Researcher: The target is an Hpt domain protein from Pseudovibrio. Where is the site?

Modeller: It is a largely helical surface, with hydrophobic side chains flanked by charged ones. Nothing here is measured: both the structures and the effects on binding are predictions.

Researcher: The target sequence is: MQAQELRRTMASSTGSDKSSQEHIRVPNDLSKKVRKMSTIEAAKFDPVKAAEEAIEKLSDKFESWMGSEVDCLKEANQAAQDADFTEETYDSLFRCAHDIKGQAETLGFPLVGRVANNLTLLLVAAKAQETYPKELIAQHVSAINAMISEDARDDTNKLGVALVSRLEEASKPLTQLIDS

The starting design, a 71-residue minibinder, is: SRSEEFERIMLRYVGEAVESLVKGYSDELSDDEVIEKVMSAMKLIFKKFGLLYSKRMARIIRKMIEEVLSQ

This is the structural model for those sequences.
């Protein structure tokens, strides 16, 4: 049911007198050809192929972009762990997590978005308590990296759903305090 | 910001795909028929390349189709 079926559908919808490319009744009304794109121009343009090429480029950019976002998150976490969560390293880590939270669904990783959201809540709670749960924070970062590596995208990945739920549950003792 | 830059890149390529598909359908179909067919085609193309076709993305695409058709 792929793009090839779309091309056949598109060709048939351009007119009852035409099928795929260019063979549409060569003795077609000449005024019909003049009123539209030339037969050569129409034959060169394949709307489904053009759309697929654009979305393929987008898909490539998504993969590259998510990888870069995760690398930034991992680096910021390492810096925060090494520096014992100074204000500067906390701000950098929070910014990376917040960016991933804002982009993950669009990038095709809604489960990563849930983990990143929970990580931002955990960081806010930890800063308010002035006590950082370093292992739990590292587990969120590791989970995001693993989910990207294993292509765990959405609720169809039951192991991914279970991992997200475990992290959310483990964080509740701290994140519940935000509403107080 | 990186988030704004990414959004612009995403909207550019999605917009290019929408414009290409509208060109393929618009000569003989009503606007409502074009919207339905382009939305369906975009969903299949997203699936082909492993991209999530979210409710938000569907709303963006529908708005883009309407913009192209109003030109």

How do they meet?

Modeller: The binder's first helix runs along the target from Trp65 and Phe62 to Val48. Its second helix covers target Glu52 and Ile55, and the following loop reaches target Glu105 and Arg153. Each candidate alters the binder and is compared with the incumbent, the best design so far.

Researcher: Does Arg2→Ser gain or lose affinity?

Modeller: Neither; predicted affinity is about unchanged, so the incumbent stays. In the first helix, Arg2 lies against target Trp65 and forms a salt bridge with Glu69. Serine only grazes Trp65 and Gln103, and the binder shifts, suggesting that the bridge is dispensable.

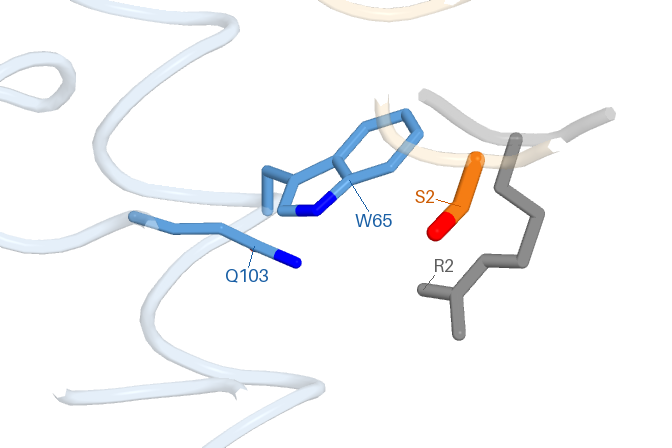
Arg2→Ser near target Trp65 and Gln103, with the old side chain gray, the new one orange and target residues blue. Dashes in these pictures mark polar contacts in a single prediction; the discussion ignores those that don't recur across predictions.

Researcher: Say what Ile45→Val + Leu51→Val does to the interaction.

Modeller: Nothing notable; the modelled interaction holds, and neither is kept. Shorter side chains give up target Ala51 at second-helix position 45 and target Leu58 at loop position 51. The binder moves, but the valines still reach target Ile55 and Phe62 respectively, which may suffice.

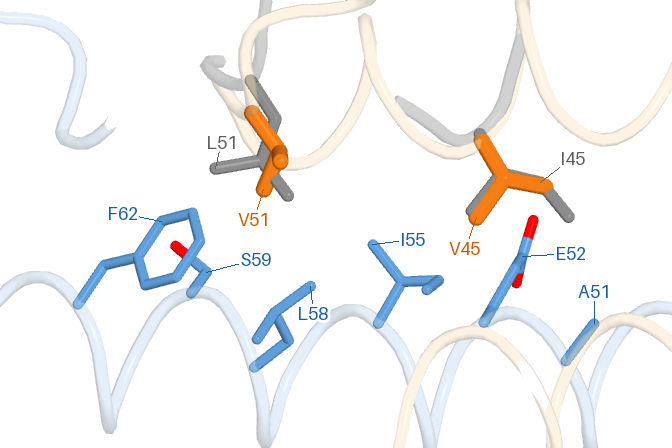
Ile45→Val + Leu51→Val beside target Ala51, Ile55, Leu58 and Phe62.

Researcher: Is Leu21→Asn + Phe46→Tyr worth it?

Modeller: Probably not; binding is predicted to fall. Leu21, in the first helix, covers target Val48 and Ala51, whereas asparagine keeps only Ala51. In the second helix, tyrosine largely loses phenylalanine's contact with target Ile55. Both bring polar groups to hydrophobic surfaces, so either could be responsible.

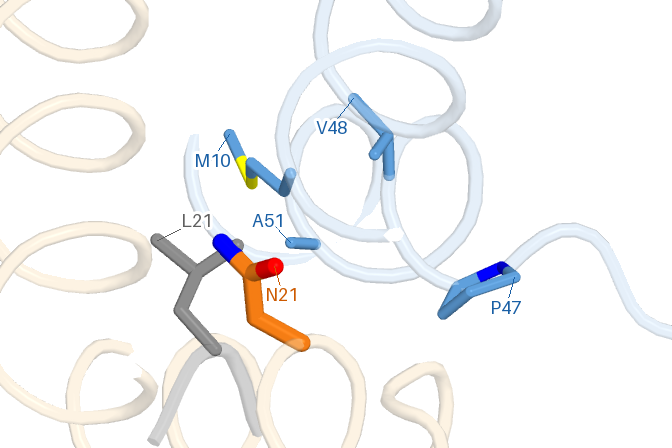
Leu21→Asn with target Pro47, Val48 and Ala51.

Researcher: Does Arg2→Tyr + Ser20→Gly make the binder stick better?

Modeller: Yes, predicted binding improves, making this the incumbent. Tyr2 keeps target Trp65 without the salt bridge. Gly20, in the first helix, gives up serine's contacts with target Ala50 and Ala51, and as the binder resettles, its Leu21 gains target Pro47. The fit may be better, but neither substitution can take sole credit.

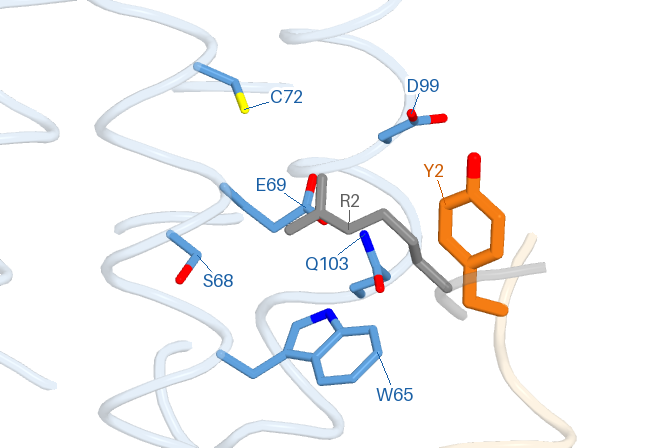
Arg2→Tyr near target Trp65, Glu69 and Gln103.

Researcher: Is affinity gained or lost with Phe6→Ile?

Modeller: It is gained in the prediction, and Ile6 joins the incumbent. In the previous incumbent's first helix, Phe6 meets target Trp65, Gln103 and Leu107. Isoleucine retains these and adds Phe62, so a compact, branched side chain seems to suit this mostly hydrophobic patch better than a ring.

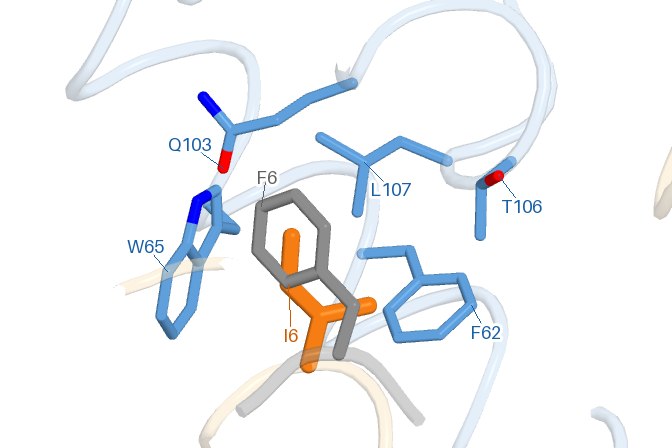
Phe6→Ile among target Phe62, Trp65, Gln103 and Leu107.

Researcher: What does Ile9→Arg do to the interaction?

Modeller: It loosens the modelled interaction greatly and is dropped. Either side chain touches target Trp65 from the first helix, but binder Tyr2 now loses Trp65 and binder Leu52 loses target Glu105. A long, charged side chain near target Lys61 may unsettle the wider interface.

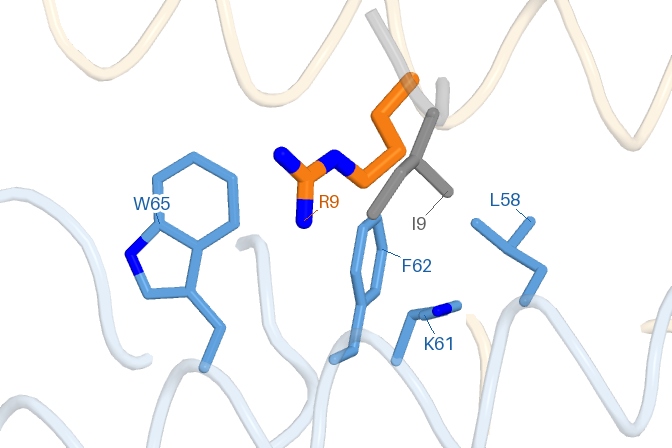
Ile9→Arg with target Leu58, Lys61, Phe62 and Trp65.

Researcher: Would Tyr13→Glu + Leu21→Ile pay off?

Modeller: Probably not; weaker binding is expected. Midway along the first helix, Tyr13 spans target Lys57, Leu58 and Lys61. Glutamate keeps only Leu58, forming no salt bridge with either lysine. Ile21 retains leucine's partners, so the missing ring is the likelier cause, though it is not isolated.

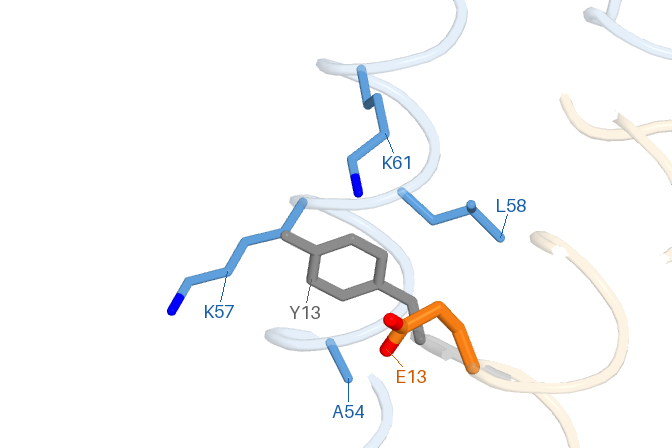
Tyr13→Glu beside target Lys57, Leu58 and Lys61.

Researcher: Does the binder hold on better with Tyr2→Ser + Gly20→Ala?

Modeller: No, predicted binding stays roughly level, and the incumbent stands. Ser2 largely lets go of target Trp65. Where glycine only brushes target Pro47, alanine rests on Ala50 in a shifted pose. Position 20 apparently has room for a methyl group.

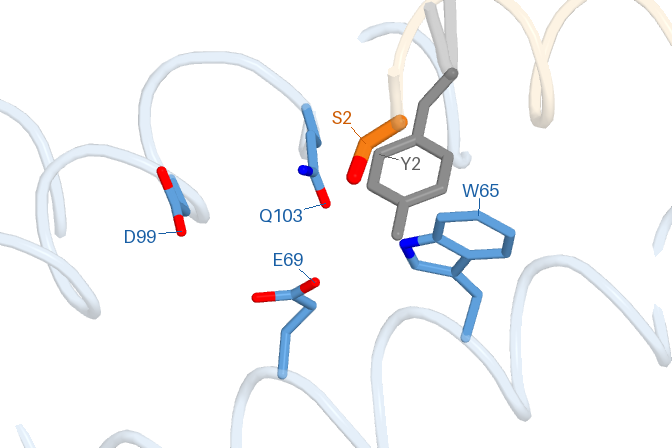
Tyr2→Ser near target Trp65 and Gln103.

Researcher: Tell me whether Ile6→Leu + Ile45→Met gains or loses affinity.

Modeller: It loses predicted affinity. Leu6 has the same target partners as isoleucine, and Met45 adds target Val48 to Ala51, Glu52 and Ile55. The contacts do not explain the loss; side-chain shape or methionine's flexibility might.

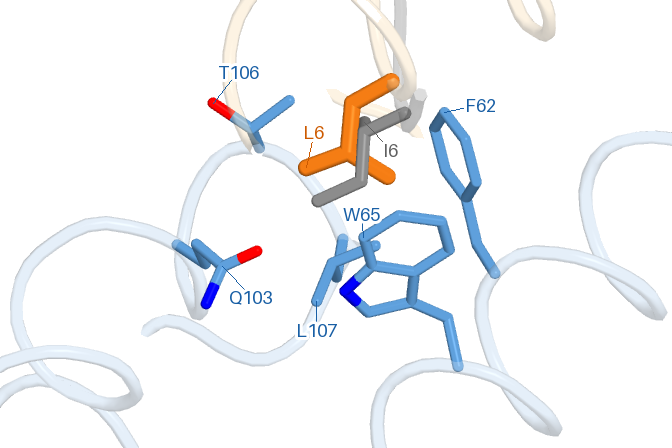
Ile6→Leu among target Phe62, Trp65, Gln103 and Leu107.

Researcher: How does Tyr2→Ser + Leu52→Pro affect the interaction?

Modeller: The computed interaction holds, with no change of incumbent. Ser2 again only skims target Trp65, while loop position 52 trades target Glu105 for Thr106. The loop seems able to accommodate proline's rigid backbone.

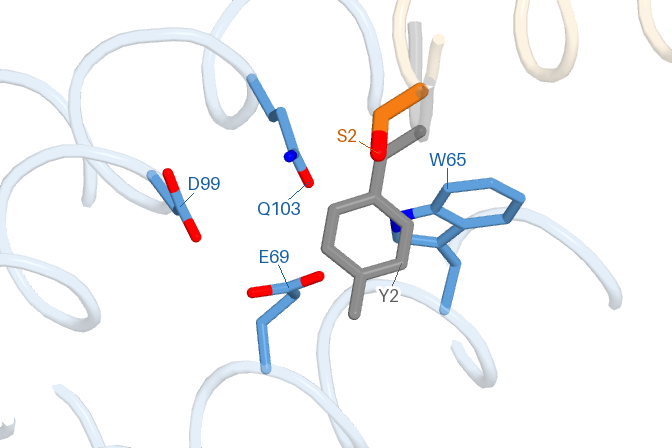
Tyr2→Ser with target Trp65, Glu69 and Gln103.

Researcher: Is Gly24→Met worth making?

Modeller: Probably not; a drop in binding is predicted. At the far end of the first helix, Gly24 hardly meets target Pro47. Methionine presses against it and the binder moves. Bulk here may force a poorer overall fit despite the added contact.

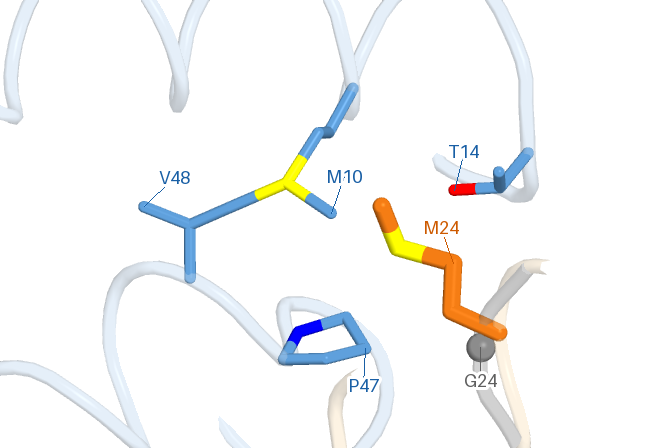
Gly24→Met near target Pro47 and Val48.

Researcher: Does Arg12→Glu help the binder stick?

Modeller: No, binding is expected to stay about where it is. Neither side chain at this first-helix position makes lasting contact with the target, which probably explains why reversing the charge matters so little.

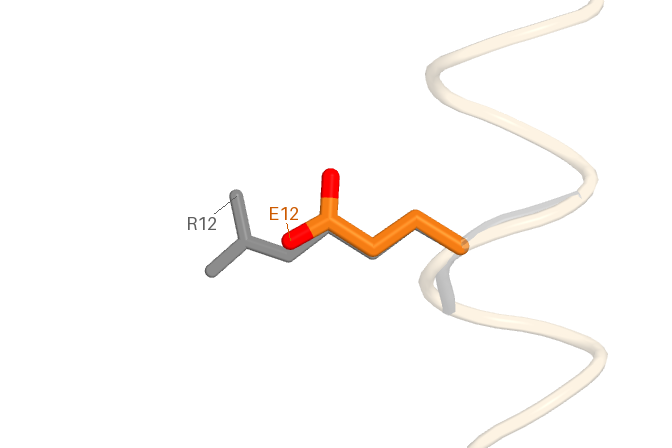
Arg12→Glu, with no target residue near enough to be drawn.

Researcher: Does Tyr2→Ser alone gain or lose affinity?

Modeller: Neither, by prediction, so Tyr2 stays. Replacing its contact with target Trp65 by serine's glancing touch has no clear cost. That hints that the earlier paired gain owes more to Gly20, though Ser20→Gly has no candidate of its own.

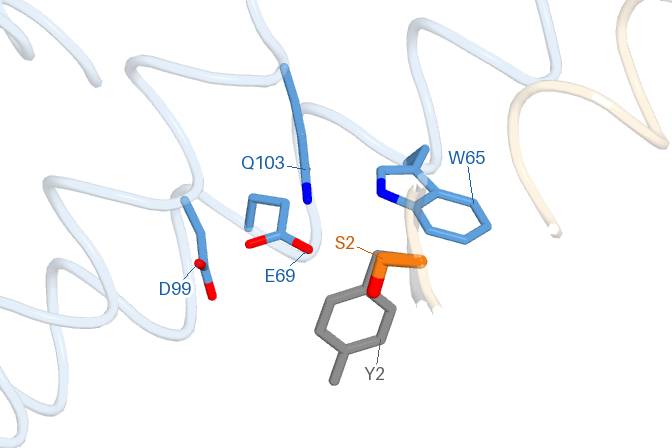
Tyr2→Ser beside target Trp65 and Gln103.

Researcher: Say what Phe49→Lys + Leu52→Tyr does to the interaction.

Modeller: It loosens the predicted interaction. Like Phe49 in the second helix, lysine meets target Glu52, Ile55 and Glu56 and keeps a backbone hydrogen bond to Ser59. It even adds a salt bridge with Glu56, while Tyr52 keeps target Glu105. An exposed bridge may not repay the lost aromatic surface, but Tyr52 could also be responsible.

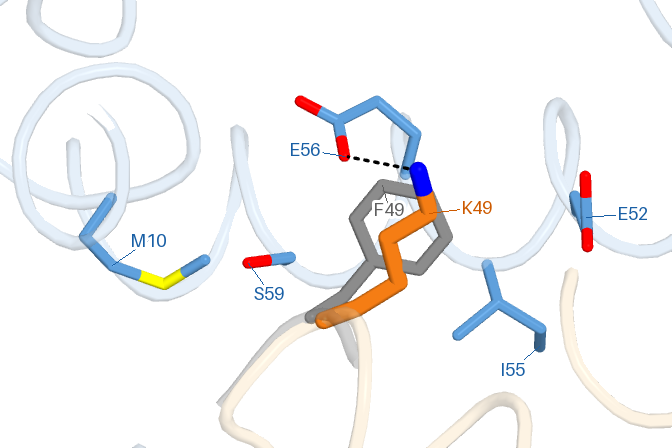
Phe49→Lys with target Glu52, Ile55, Glu56 and Ser59.

Researcher: Is there anything to gain from Tyr2→Arg + Leu51→Tyr?

Modeller: Not for binding; no change is expected. Arg2 exchanges target Trp65 for the Glu69 salt bridge. Tyr51 moves from target Leu58 and Ser59 to Ile55, Phe62 and Gly108, while binder Met42 and Phe46 lose Ile55. Gains and losses may cancel, and the incumbent remains.

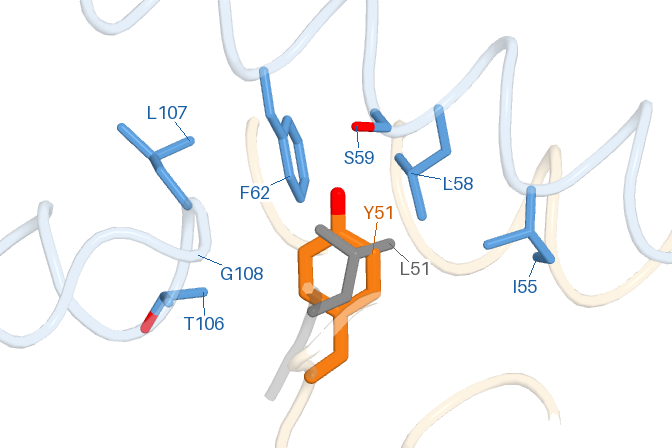
Leu51→Tyr among target Ile55, Leu58, Phe62 and Gly108.

Researcher: Does Glu19→Tyr improve the binder's grip?

Modeller: No, modelled binding is much the same. Glu19, in the first helix, has no stable target partner. Tyrosine just grazes target Met10 as the binder shifts, presumably too lightly to matter.

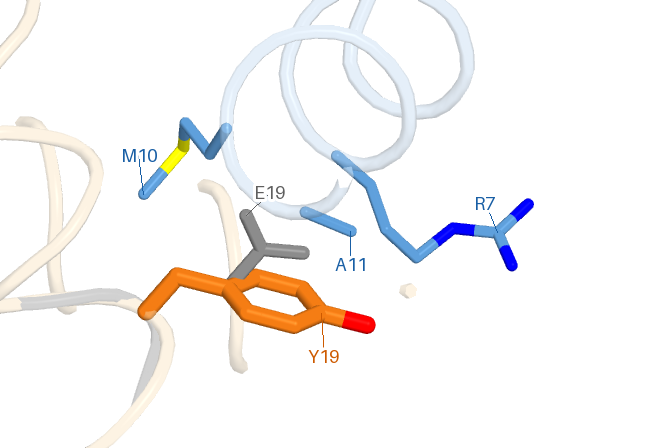
Glu19→Tyr near target Arg7, Met10 and Ala11.

Researcher: Which way does affinity go with Ile45→Leu?

Modeller: Neither way; predicted affinity holds, and Ile45 stays. Leucine covers the same target residues, Ala51, Glu52 and Ile55, so this spot seems to accept either branching pattern.

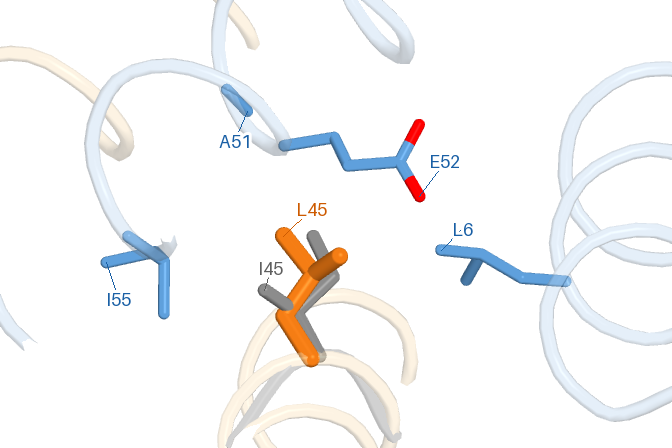
Ile45→Leu against target Ala51, Glu52 and Ile55.

Researcher: What does Glu16→Gln + Glu19→His do to the interaction?

Modeller: Nothing notable is predicted. Position 16 only brushes target Ala54 before and after, and position 19 stays clear of the target. These first-helix charges appear too peripheral to count.

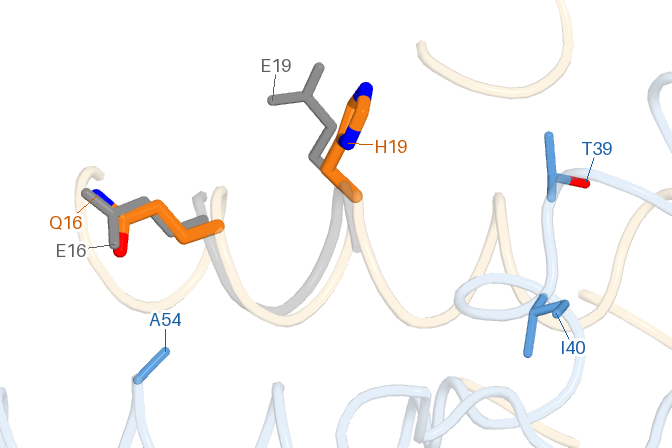
Glu16→Gln + Glu19→His with target Thr39, Ile40 and Ala54.

Researcher: Which design is best overall?

Modeller: The one carrying Arg2→Tyr + Phe6→Ile + Ser20→Gly. It is predicted to bind far better than the start, with a confidently modelled interface. Its sequence is: SYSEEIERIMLRYVGEAVEGLVKGYSDELSDDEVIEKVMSAMKLIFKKFGLLYSKRMARIIRKMIEEVLSQ

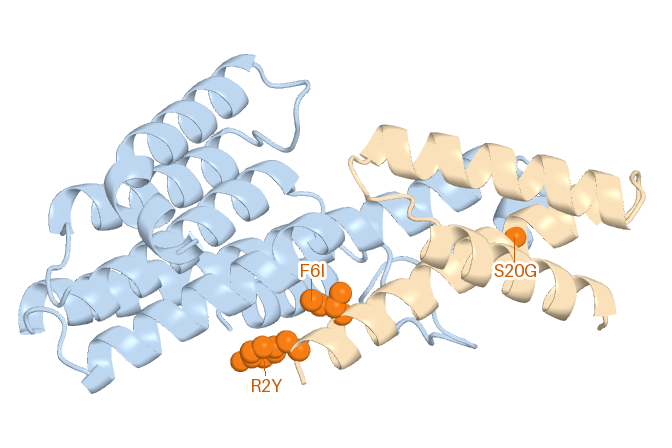
The final complex, with the target pale blue, the binder pale orange and side chains that differ from the start as orange spheres.

Researcher: What does this target want from a binder?

Modeller: The predictions favor well-fitted hydrophobic side chains. On the first helix, the clearest preferences are Ile6 against target Phe62, Trp65 and Leu107, and isoleucine over arginine at position 9. Paired substitutions also point to an aromatic Tyr13 across target Lys57, Leu58 and Lys61, and a nonpolar residue at 21 against target Pro47 and Val48. Small residues suit positions 20 and 24.

On the second helix, the predictions favor keeping Phe46 and Phe49 over target Ile55, again on paired evidence, with isoleucine, leucine or valine at 45. Binder positions 2, 12, 16, 19 and 51 tolerate the changes tried. Avoid bulk at 24 and charged or polar replacements along the hydrophobic face, and do not count on an extra contact or salt bridge to raise predicted affinity.